Shaping a minibinder against an Hpt domain

A helical protein surface that mixes hydrophobic side chains with acidic and basic ones poses a chemical problem. Burying the hydrophobic groups is favorable, but any charge covered along the way loses its water and needs a new partner. The target here, an Hpt domain-containing protein from Geoalkalibacter sp., presents such a surface to a 73-residue minibinder. Every structure and every effect on binding described here is predicted by computation, not measured.

Target sequence: MPDDVNIPADLSDLLEDLAGQEGAIKDLINQFNQDAPRYLAQLREAVEKDDARGLEQVAHRLKSLLGIFQAMNAYGMAERLEDCGRSNCWNEVRNLVDEFDAELARVRDYLAGFL

Starting binder sequence: SREEKKKIFKEYFKEFLKEAKEAREKYGPNSPEAKKEIKKLARIMGVIFYLLLGPEDDFDLFREFDKEFKKLL

Predicted complex (target, then binder):
């Protein structure tokens, strides 16, 4: 398994790009950790209600945020969830949300270490 | 207010777009140096957007900023 299994995010580019702005990085991490449970609940609600557009929109938002942290395993899962919403394909989506939930928790725990 | 936050974001967006265009002129539009600088500016703008406007974002505004920076890559 490549680096994304062992390290859930890569902050090297973010730390370089925002050098001297450590407060902004901590604010970003704190805000993401506060928002993440709500985003996950929105994903599960969209799946429960067969809301393809809602699934696509929330997954897209999560994908964008995860890209900032270069959390590429979680990013790929969010992308697959976005594709499920876009194509209105519900096969295996519940399992994918469960896998995403676990990976999102790994990302959040890792990011919390930078606070 | 939310409208004041949008105005502030748009001012940052204009400044960073100008800096991105200047990087293309300085290093050449297809140079690795220009692309690195443009990606850096786009990442900073993404962070500013999220922290300033939050998850209830203006989807059209986000798409406009993303589209304009991608044109420069």
């Amino acid at each position: 398994m490549p680096d994304d299994v062992n390290i859930p995010a890569d902050l090297s580019d973010l730390l370089e790009d925002l050098a001297g702005q450590e407060g902004a990085i901590k604010d970003l991490i704190n805000q993401f950790n506060q928002d993440a449970p709500r985003y996950l609940a929105q994903l599960r609600e969209a799946v429960e209600k067969d809301d393809a557009r809602g699934l696509e929109q929330v997954a897209h938002r999560l994908k964008s945020l995860l890209g900032i942290f270069q959390a590429m395993n979680a990013y790929g899962m969010a992308e697959r969830l976005e594709d499920c919403g876009r194509s209105n394909c519900w096969n295996e989506v519940r399992n994918l949300v469960d896998e995403f939930d676990a990976e999102l928790a790994r990302v959040r725990d890792y990011l919390a270490g930078f606070l | 207010s939310r409208e004041e936050k949008k105005k502030i974001f748009k001012e940052y967006f204009k400044e960073f777009l100008k800096e991105a265009k200047e990087a293309r002129e300085k290093y050449g539009p297809n140079s690795p140096e220009a692309k690195k600088e443009i990606k850096k500016l786009a990442r900073i703008m993404g962070v500013i957007f999220y922290l300033l406007l939050g998850p209830e974002d203006d989807f059209d505004l986000f798409r406009e900023f993303d589209k304009e920076f991608k044109k420069l890559l």

Each mutant is built from the best design so far, called the reference, and compared with it. All replacements are in the binder. The first reference is the starting design, which has no reliably predicted position on the target.

The first mutant combines lysine 40 to asparagine, tyrosine 50 to phenylalanine and aspartate 57 to tryptophan, and it comes out behind in the prediction. It gives up charges in helix 2 and the following loop, along with the tyrosine hydroxyl. Neither design docks convincingly, so contacts cannot explain the loss.

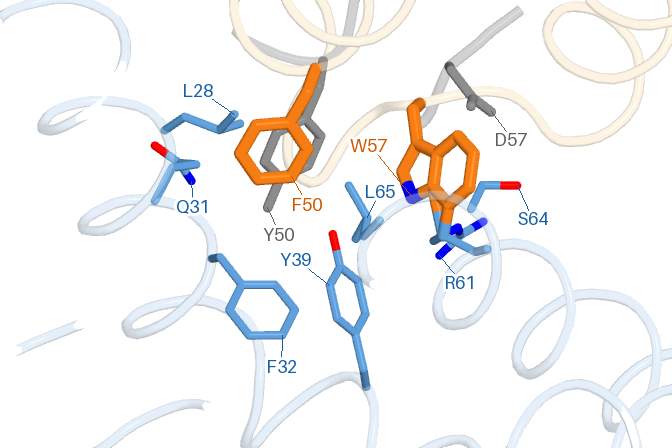
Tyrosine 50 to phenylalanine and aspartate 57 to tryptophan with target Leu28, Tyr39, Arg61 and Leu65, showing old side chains in gray, new ones in orange and target residues in blue. Each close-up shows one of several predicted models, with close polar atoms joined by dashes; only those that persist from model to model count as bonds in the text.

Lysine 36 to proline with phenylalanine 59 to aspartate is a predicted loss. Proline tends to disrupt helices and could disturb helix 2, while helix 3 trades a ring for a charge, but there is no dependable model of the complex to test either explanation.

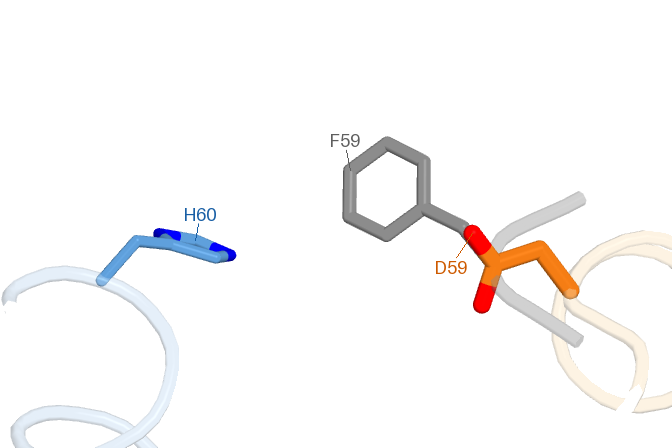
Phenylalanine 59 to aspartate, with target His60.

Arginine 2 to glutamine, isoleucine 38 to valine and tyrosine 50 to valine together weaken the modelled interaction. All three shrink a side chain in helix 1 or 2. The binder's placement stays uncertain, leaving the cause open.

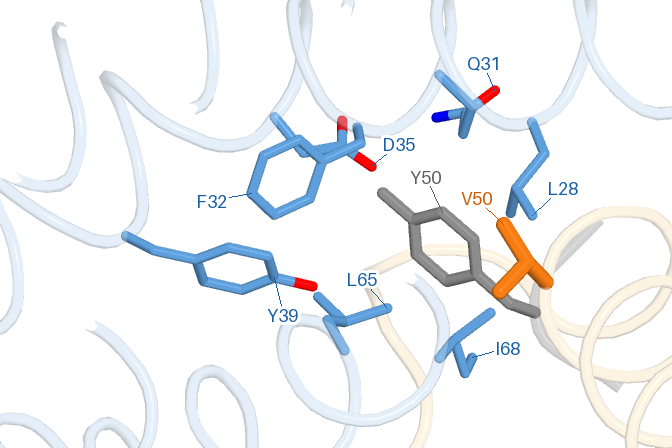
Tyrosine 50 to valine, with target Leu28, Gln31, Phe32 and Leu65.

Lysine 6 to glutamate, asparagine 30 to aspartate and tyrosine 50 to valine are expected to reduce affinity. The added negative charge, in helix 1 and a loop, brings no settled binding mode. Valine 50 is shared with the previous mutant, but is isolated in neither.

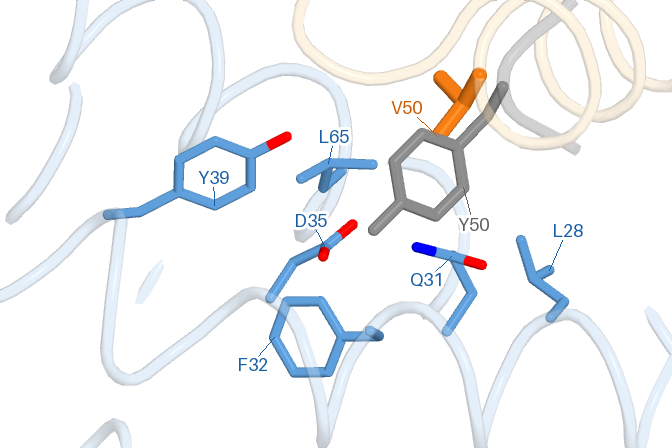
Tyrosine 50 to valine, with target Leu28, Asp35, Tyr39 and Leu65.

Arginine 43 to leucine, leucine 51 to methionine and proline 55 to alanine leave the prediction essentially unchanged. With no defined interface before or after, this says little about these helix 2 and loop positions. The starting design remains the reference.

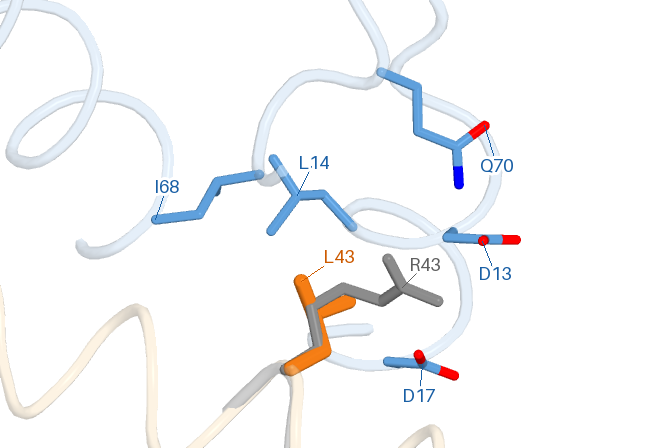
Arginine 43 to leucine, with target Asp13, Leu14, Asp17 and Ile68.

Glycine 46 to leucine with aspartate 66 to glutamate is predicted to stabilize the complex, and a well-defined interface appears. Binder Leu46, in helix 2, rests against target Ser64 and Ile68. Binder Glu66, in helix 3, hydrogen-bonds to target His60 and Ser64. Leucine supplies a nonpolar surface that glycine lacks and favors a helix, while glutamate reaches farther than aspartate. Either or both could account for the gain, and this mutant becomes the reference.

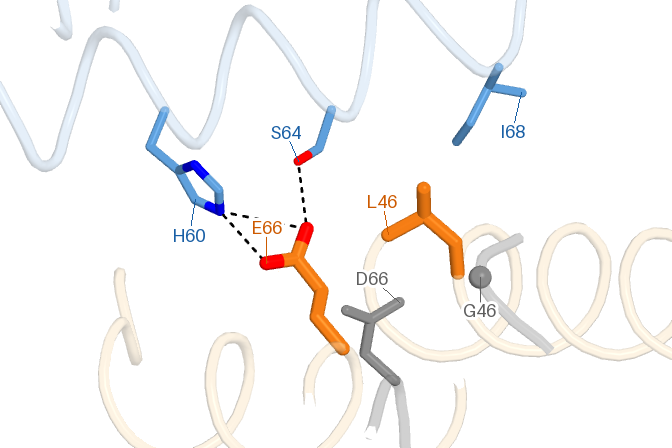
Glycine 46 to leucine and aspartate 66 to glutamate, with target His60, Ser64 and Ile68.

Tyrosine 50 to glutamine with glutamate 66 to alanine brings a large predicted loss. In the reference, binder Tyr50 lies against target Leu28, Gln31, Phe32 and Leu65, and hydrogen-bonds to Asp35 and the backbone of Gln31 and Phe32. Glutamine offers less nonpolar surface, and alanine cannot make the hydrogen bonds to target His60 and Ser64. With both sites altered, the binder no longer docks reliably.

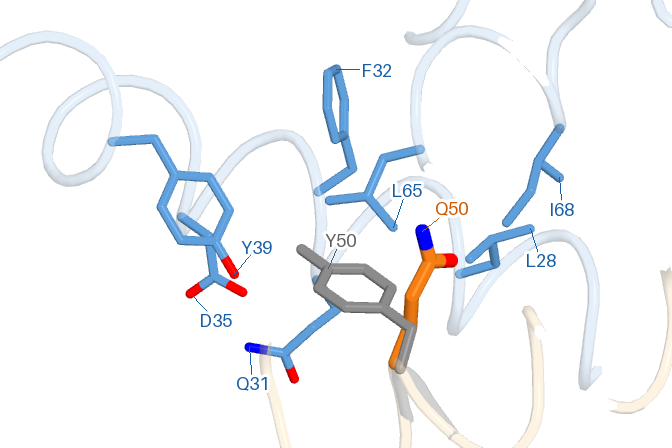
Tyrosine 50 to glutamine, overlaid on the reference's placement, with target Leu28, Gln31, Phe32 and Leu65.

Tyrosine 50 to threonine, on its own, comes out behind in the prediction. Threonine still touches target Leu28 and Leu65, but the hydrogen bonds and the packing on Gln31 and Phe32 disappear. Binder Val47 also leaves target Ile68, although binder Glu66 gains packing on target His60. In this setting, the shorter side chain apparently gives up more than it recovers.

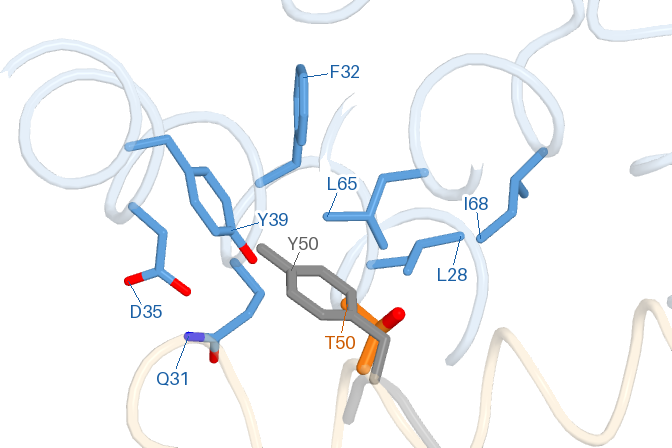
Tyrosine 50 to threonine, with target Leu28, Gln31, Phe32 and Leu65.

With phenylalanine 62 to leucine, arginine 63 to lysine and phenylalanine 65 to valine, all in helix 3, the modelled interaction gets stronger. Binder residue 62 keeps target His60 and exchanges Ser64 for Arg61. Binder Lys63 stays against target His60, losing the arginine's salt bridges to target Glu56 and Glu82 but also its closeness to the like-charged Arg86. Position 65 has no lasting target contact either way. Binder Leu46 loses target Ser64, and binder Tyr50 loses target Phe32. Relief of repulsion may help, though the contacts do not clearly explain the gain. All three replacements enter the reference.

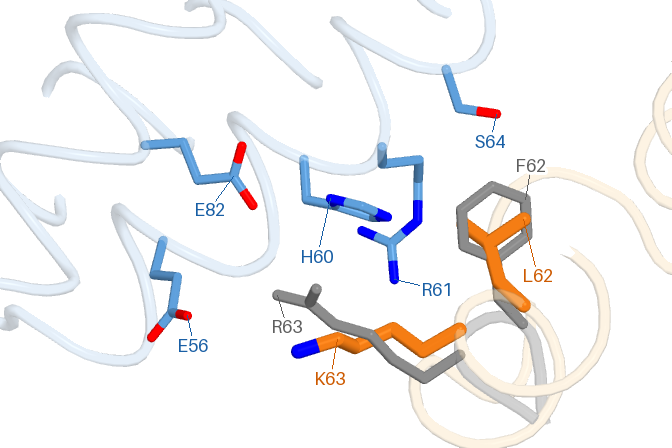
Arginine 63 to lysine and phenylalanine 62 to leucine, with target Glu56, His60, Arg61, Ser64 and Glu82.

Lysine 40 to histidine, tyrosine 50 to valine and proline 55 to methionine are predicted to destabilize the complex. Binder His40 adds a hydrogen bond to target Asp17, and binder Met55 extends from target Tyr39 to Arg61 and Leu65. However, binder Tyr50, which in this reference lies on target Ser64, Leu65 and Ile68 and hydrogen-bonds to Gln31 and the Arg61 backbone, gives way to a valine touching only Leu28 and Leu65. The salt bridge from binder Lys36 to target Glu16 also breaks. New contacts, it seems, need not repay lost ones.

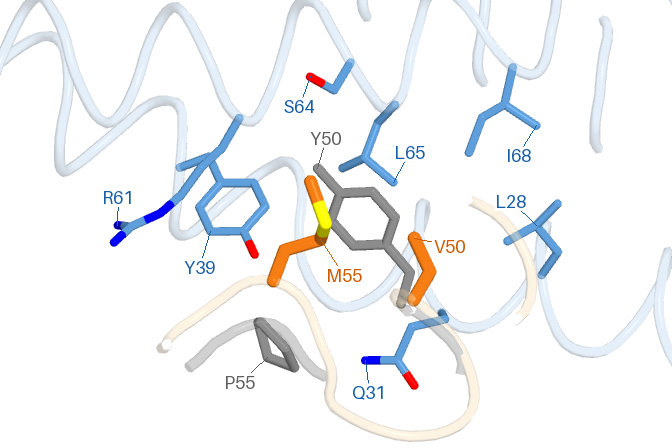
Tyrosine 50 to valine and proline 55 to methionine, with target Leu28, Tyr39, Arg61 and Leu65.

Phenylalanine 59 to tyrosine is expected to enhance affinity. Both rings sit against target Gln57 and His60, so the contacts do not reveal why. A hydroxyl may simply suit these polar surroundings. This mutant is the new reference.

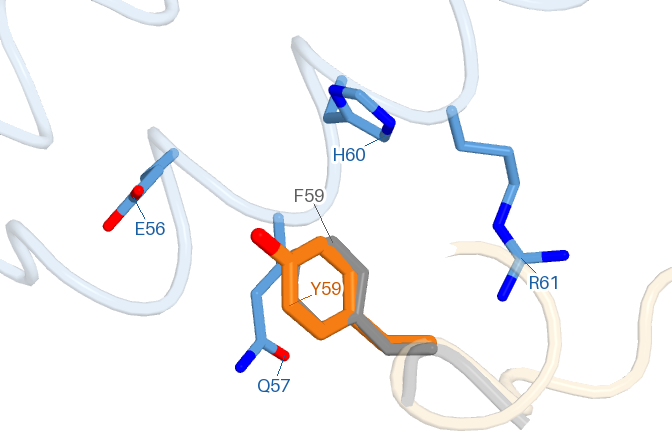
Phenylalanine 59 to tyrosine, with target Glu56, Gln57, His60 and Arg61.

Tyrosine 50 to asparagine, leucine 51 to tyrosine and aspartate 58 to tryptophan make the modelled interaction far weaker, and no credible arrangement remains. Binder Tyr50 had covered target Ser64, Leu65 and Ile68, binder Leu51 had fitted against target Ala24, Asp27 and Leu28, and binder Asp58, in the loop, had only grazed target Arg61. Poor nonpolar cover from asparagine and crowding by the new rings are both plausible causes.

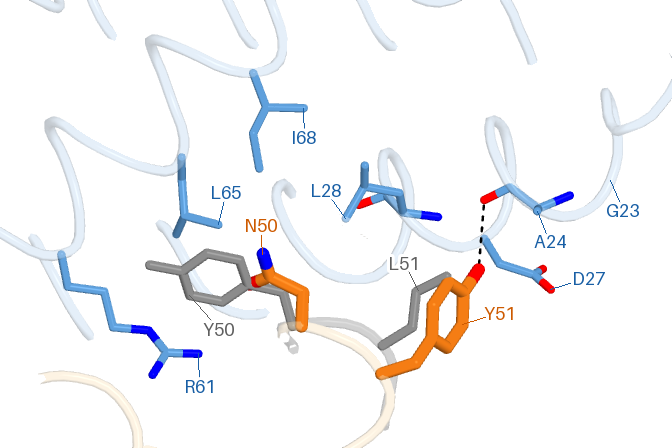
Tyrosine 50 to asparagine and leucine 51 to tyrosine, with target Ala24, Asp27, Leu28, Leu65 and Ile68.

Lysine 40 to arginine, isoleucine 44 to glycine and aspartate 57 to glutamate give a predicted loss. Binder residue 40 stays on target Asp17, but glycine gives up the packing on target Leu18 and may loosen helix 2. Binder Glu57 only brushes target Arg61, where aspartate formed a salt bridge. The salt bridges from binder Lys36 and Arg43 to target Glu16 and Asp13 vanish too, so the loss may have several sources.

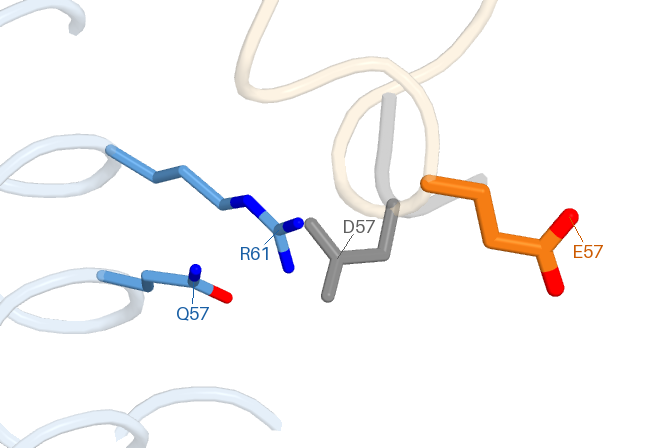
Aspartate 57 to glutamate, with target Gln57 and Arg61.

Glutamate 56 to aspartate makes no appreciable difference to the prediction. This binder loop residue loses its backbone hydrogen bond to target Arg61 and keeps no regular contact, suggesting that the bond contributes little here. The reference retains glutamate.

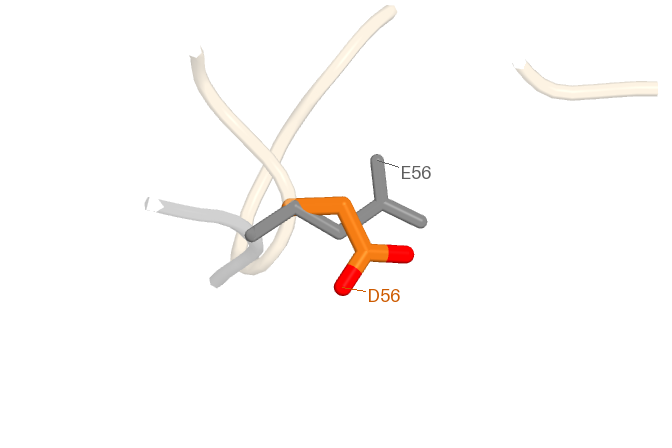
Glutamate 56 to aspartate, with no target residue near enough to be drawn.

Tyrosine 50 to threonine, aspartate 57 to glycine and tyrosine 59 to isoleucine produce a large predicted gain. Binder Thr50 settles on target Leu28 and Leu65, giving up the tyrosine's hydrogen bonds to Ser64 and the Arg61 backbone. Binder Gly57 replaces the salt bridge to target Arg61 with a hydrogen bond from its own backbone, and binder Ile59 keeps target Gln57 while exchanging His60 for Arg61. Binder Leu62 shifts from target His60 to Ser64, and binder Lys63 gains a salt bridge to target Glu56. Smaller side chains may let the loop and helices seat better together. Threonine 50 alone was a predicted loss earlier, so its value probably depends on its neighbors. All three are carried into the reference.

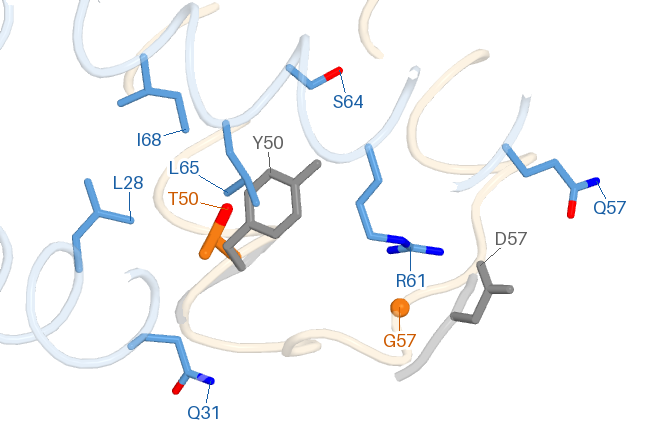
Tyrosine 50 to threonine and aspartate 57 to glycine, with target Leu28, Arg61, Leu65 and Ile68.

Glycine 57 to glutamine comes out far behind in the prediction. The backbone hydrogen bond to target Arg61 goes, and glutamine only skims target Tyr39 and Arg61. Binder Val47, Pro55 and Lys63 also lose target Ile68, Tyr39 and Glu56, respectively. Such widespread change from one replacement suggests that glycine allows a loop shape or close approach on which this arrangement depends.

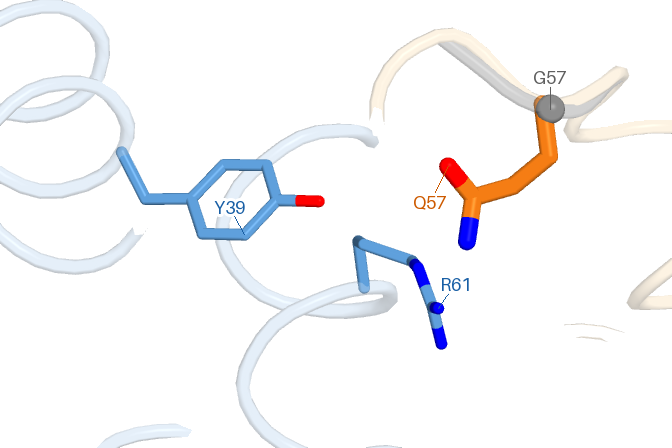
Glycine 57 to glutamine, with target Tyr39 and Arg61.

The best design is therefore the reference carrying Leu46, Thr50, Gly57, Ile59, Leu62, Lys63, Val65 and Glu66. It is predicted to bind far better than the start, with a confidently modelled interface.

Final binder sequence: SREEKKKIFKEYFKEFLKEAKEAREKYGPNSPEAKKEIKKLARIMLVIFTLLLGPEGDIDLLKEVEKEFKKLL

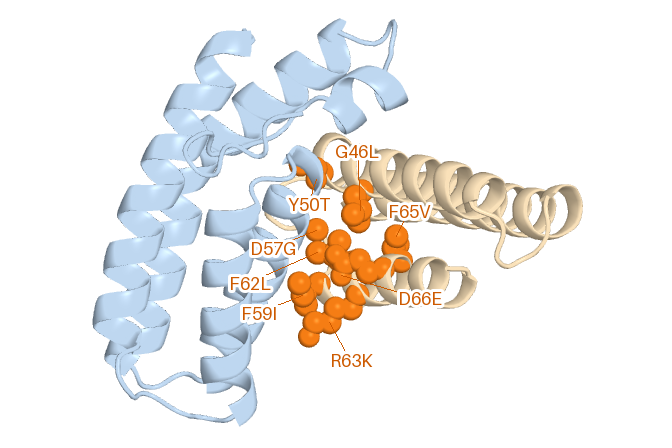
The whole final complex, with the target pale blue, the binder pale orange and side chains that differ from the start as orange spheres.

Against this target, the predictions favor a largely nonpolar face on binder helix 2, where Ile44, Leu46, Val47, Thr50 and Leu51 cover target Leu18, Leu28, Leu65 and Ile68. Beside it they favor positive charges, with binder Lys36, Lys40 and Arg43 meeting target Asp13, Glu16 and Asp17, and Arg43 also hydrogen-bonding to the backbone of target Gly67 and Ile68. In the binder loop, Pro55 lies on target Asp35 and Tyr39, Glu56 pairs with target Arg38, and glycine is preferred at 57, its backbone bonded to target Arg61. On helix 3, the favored set has aliphatic side chains at 59 and 62, lysine at 63 for target Glu56, and glutamate at 66 for target His60 and Ser64.

The predictions argue against glutamine at binder position 57 and against shrinking Tyr50 by itself. With less certainty, since these came in combinations, they disfavor amides at 50, bulky rings at 51 and 58, glycine at 44 and alanine at 66.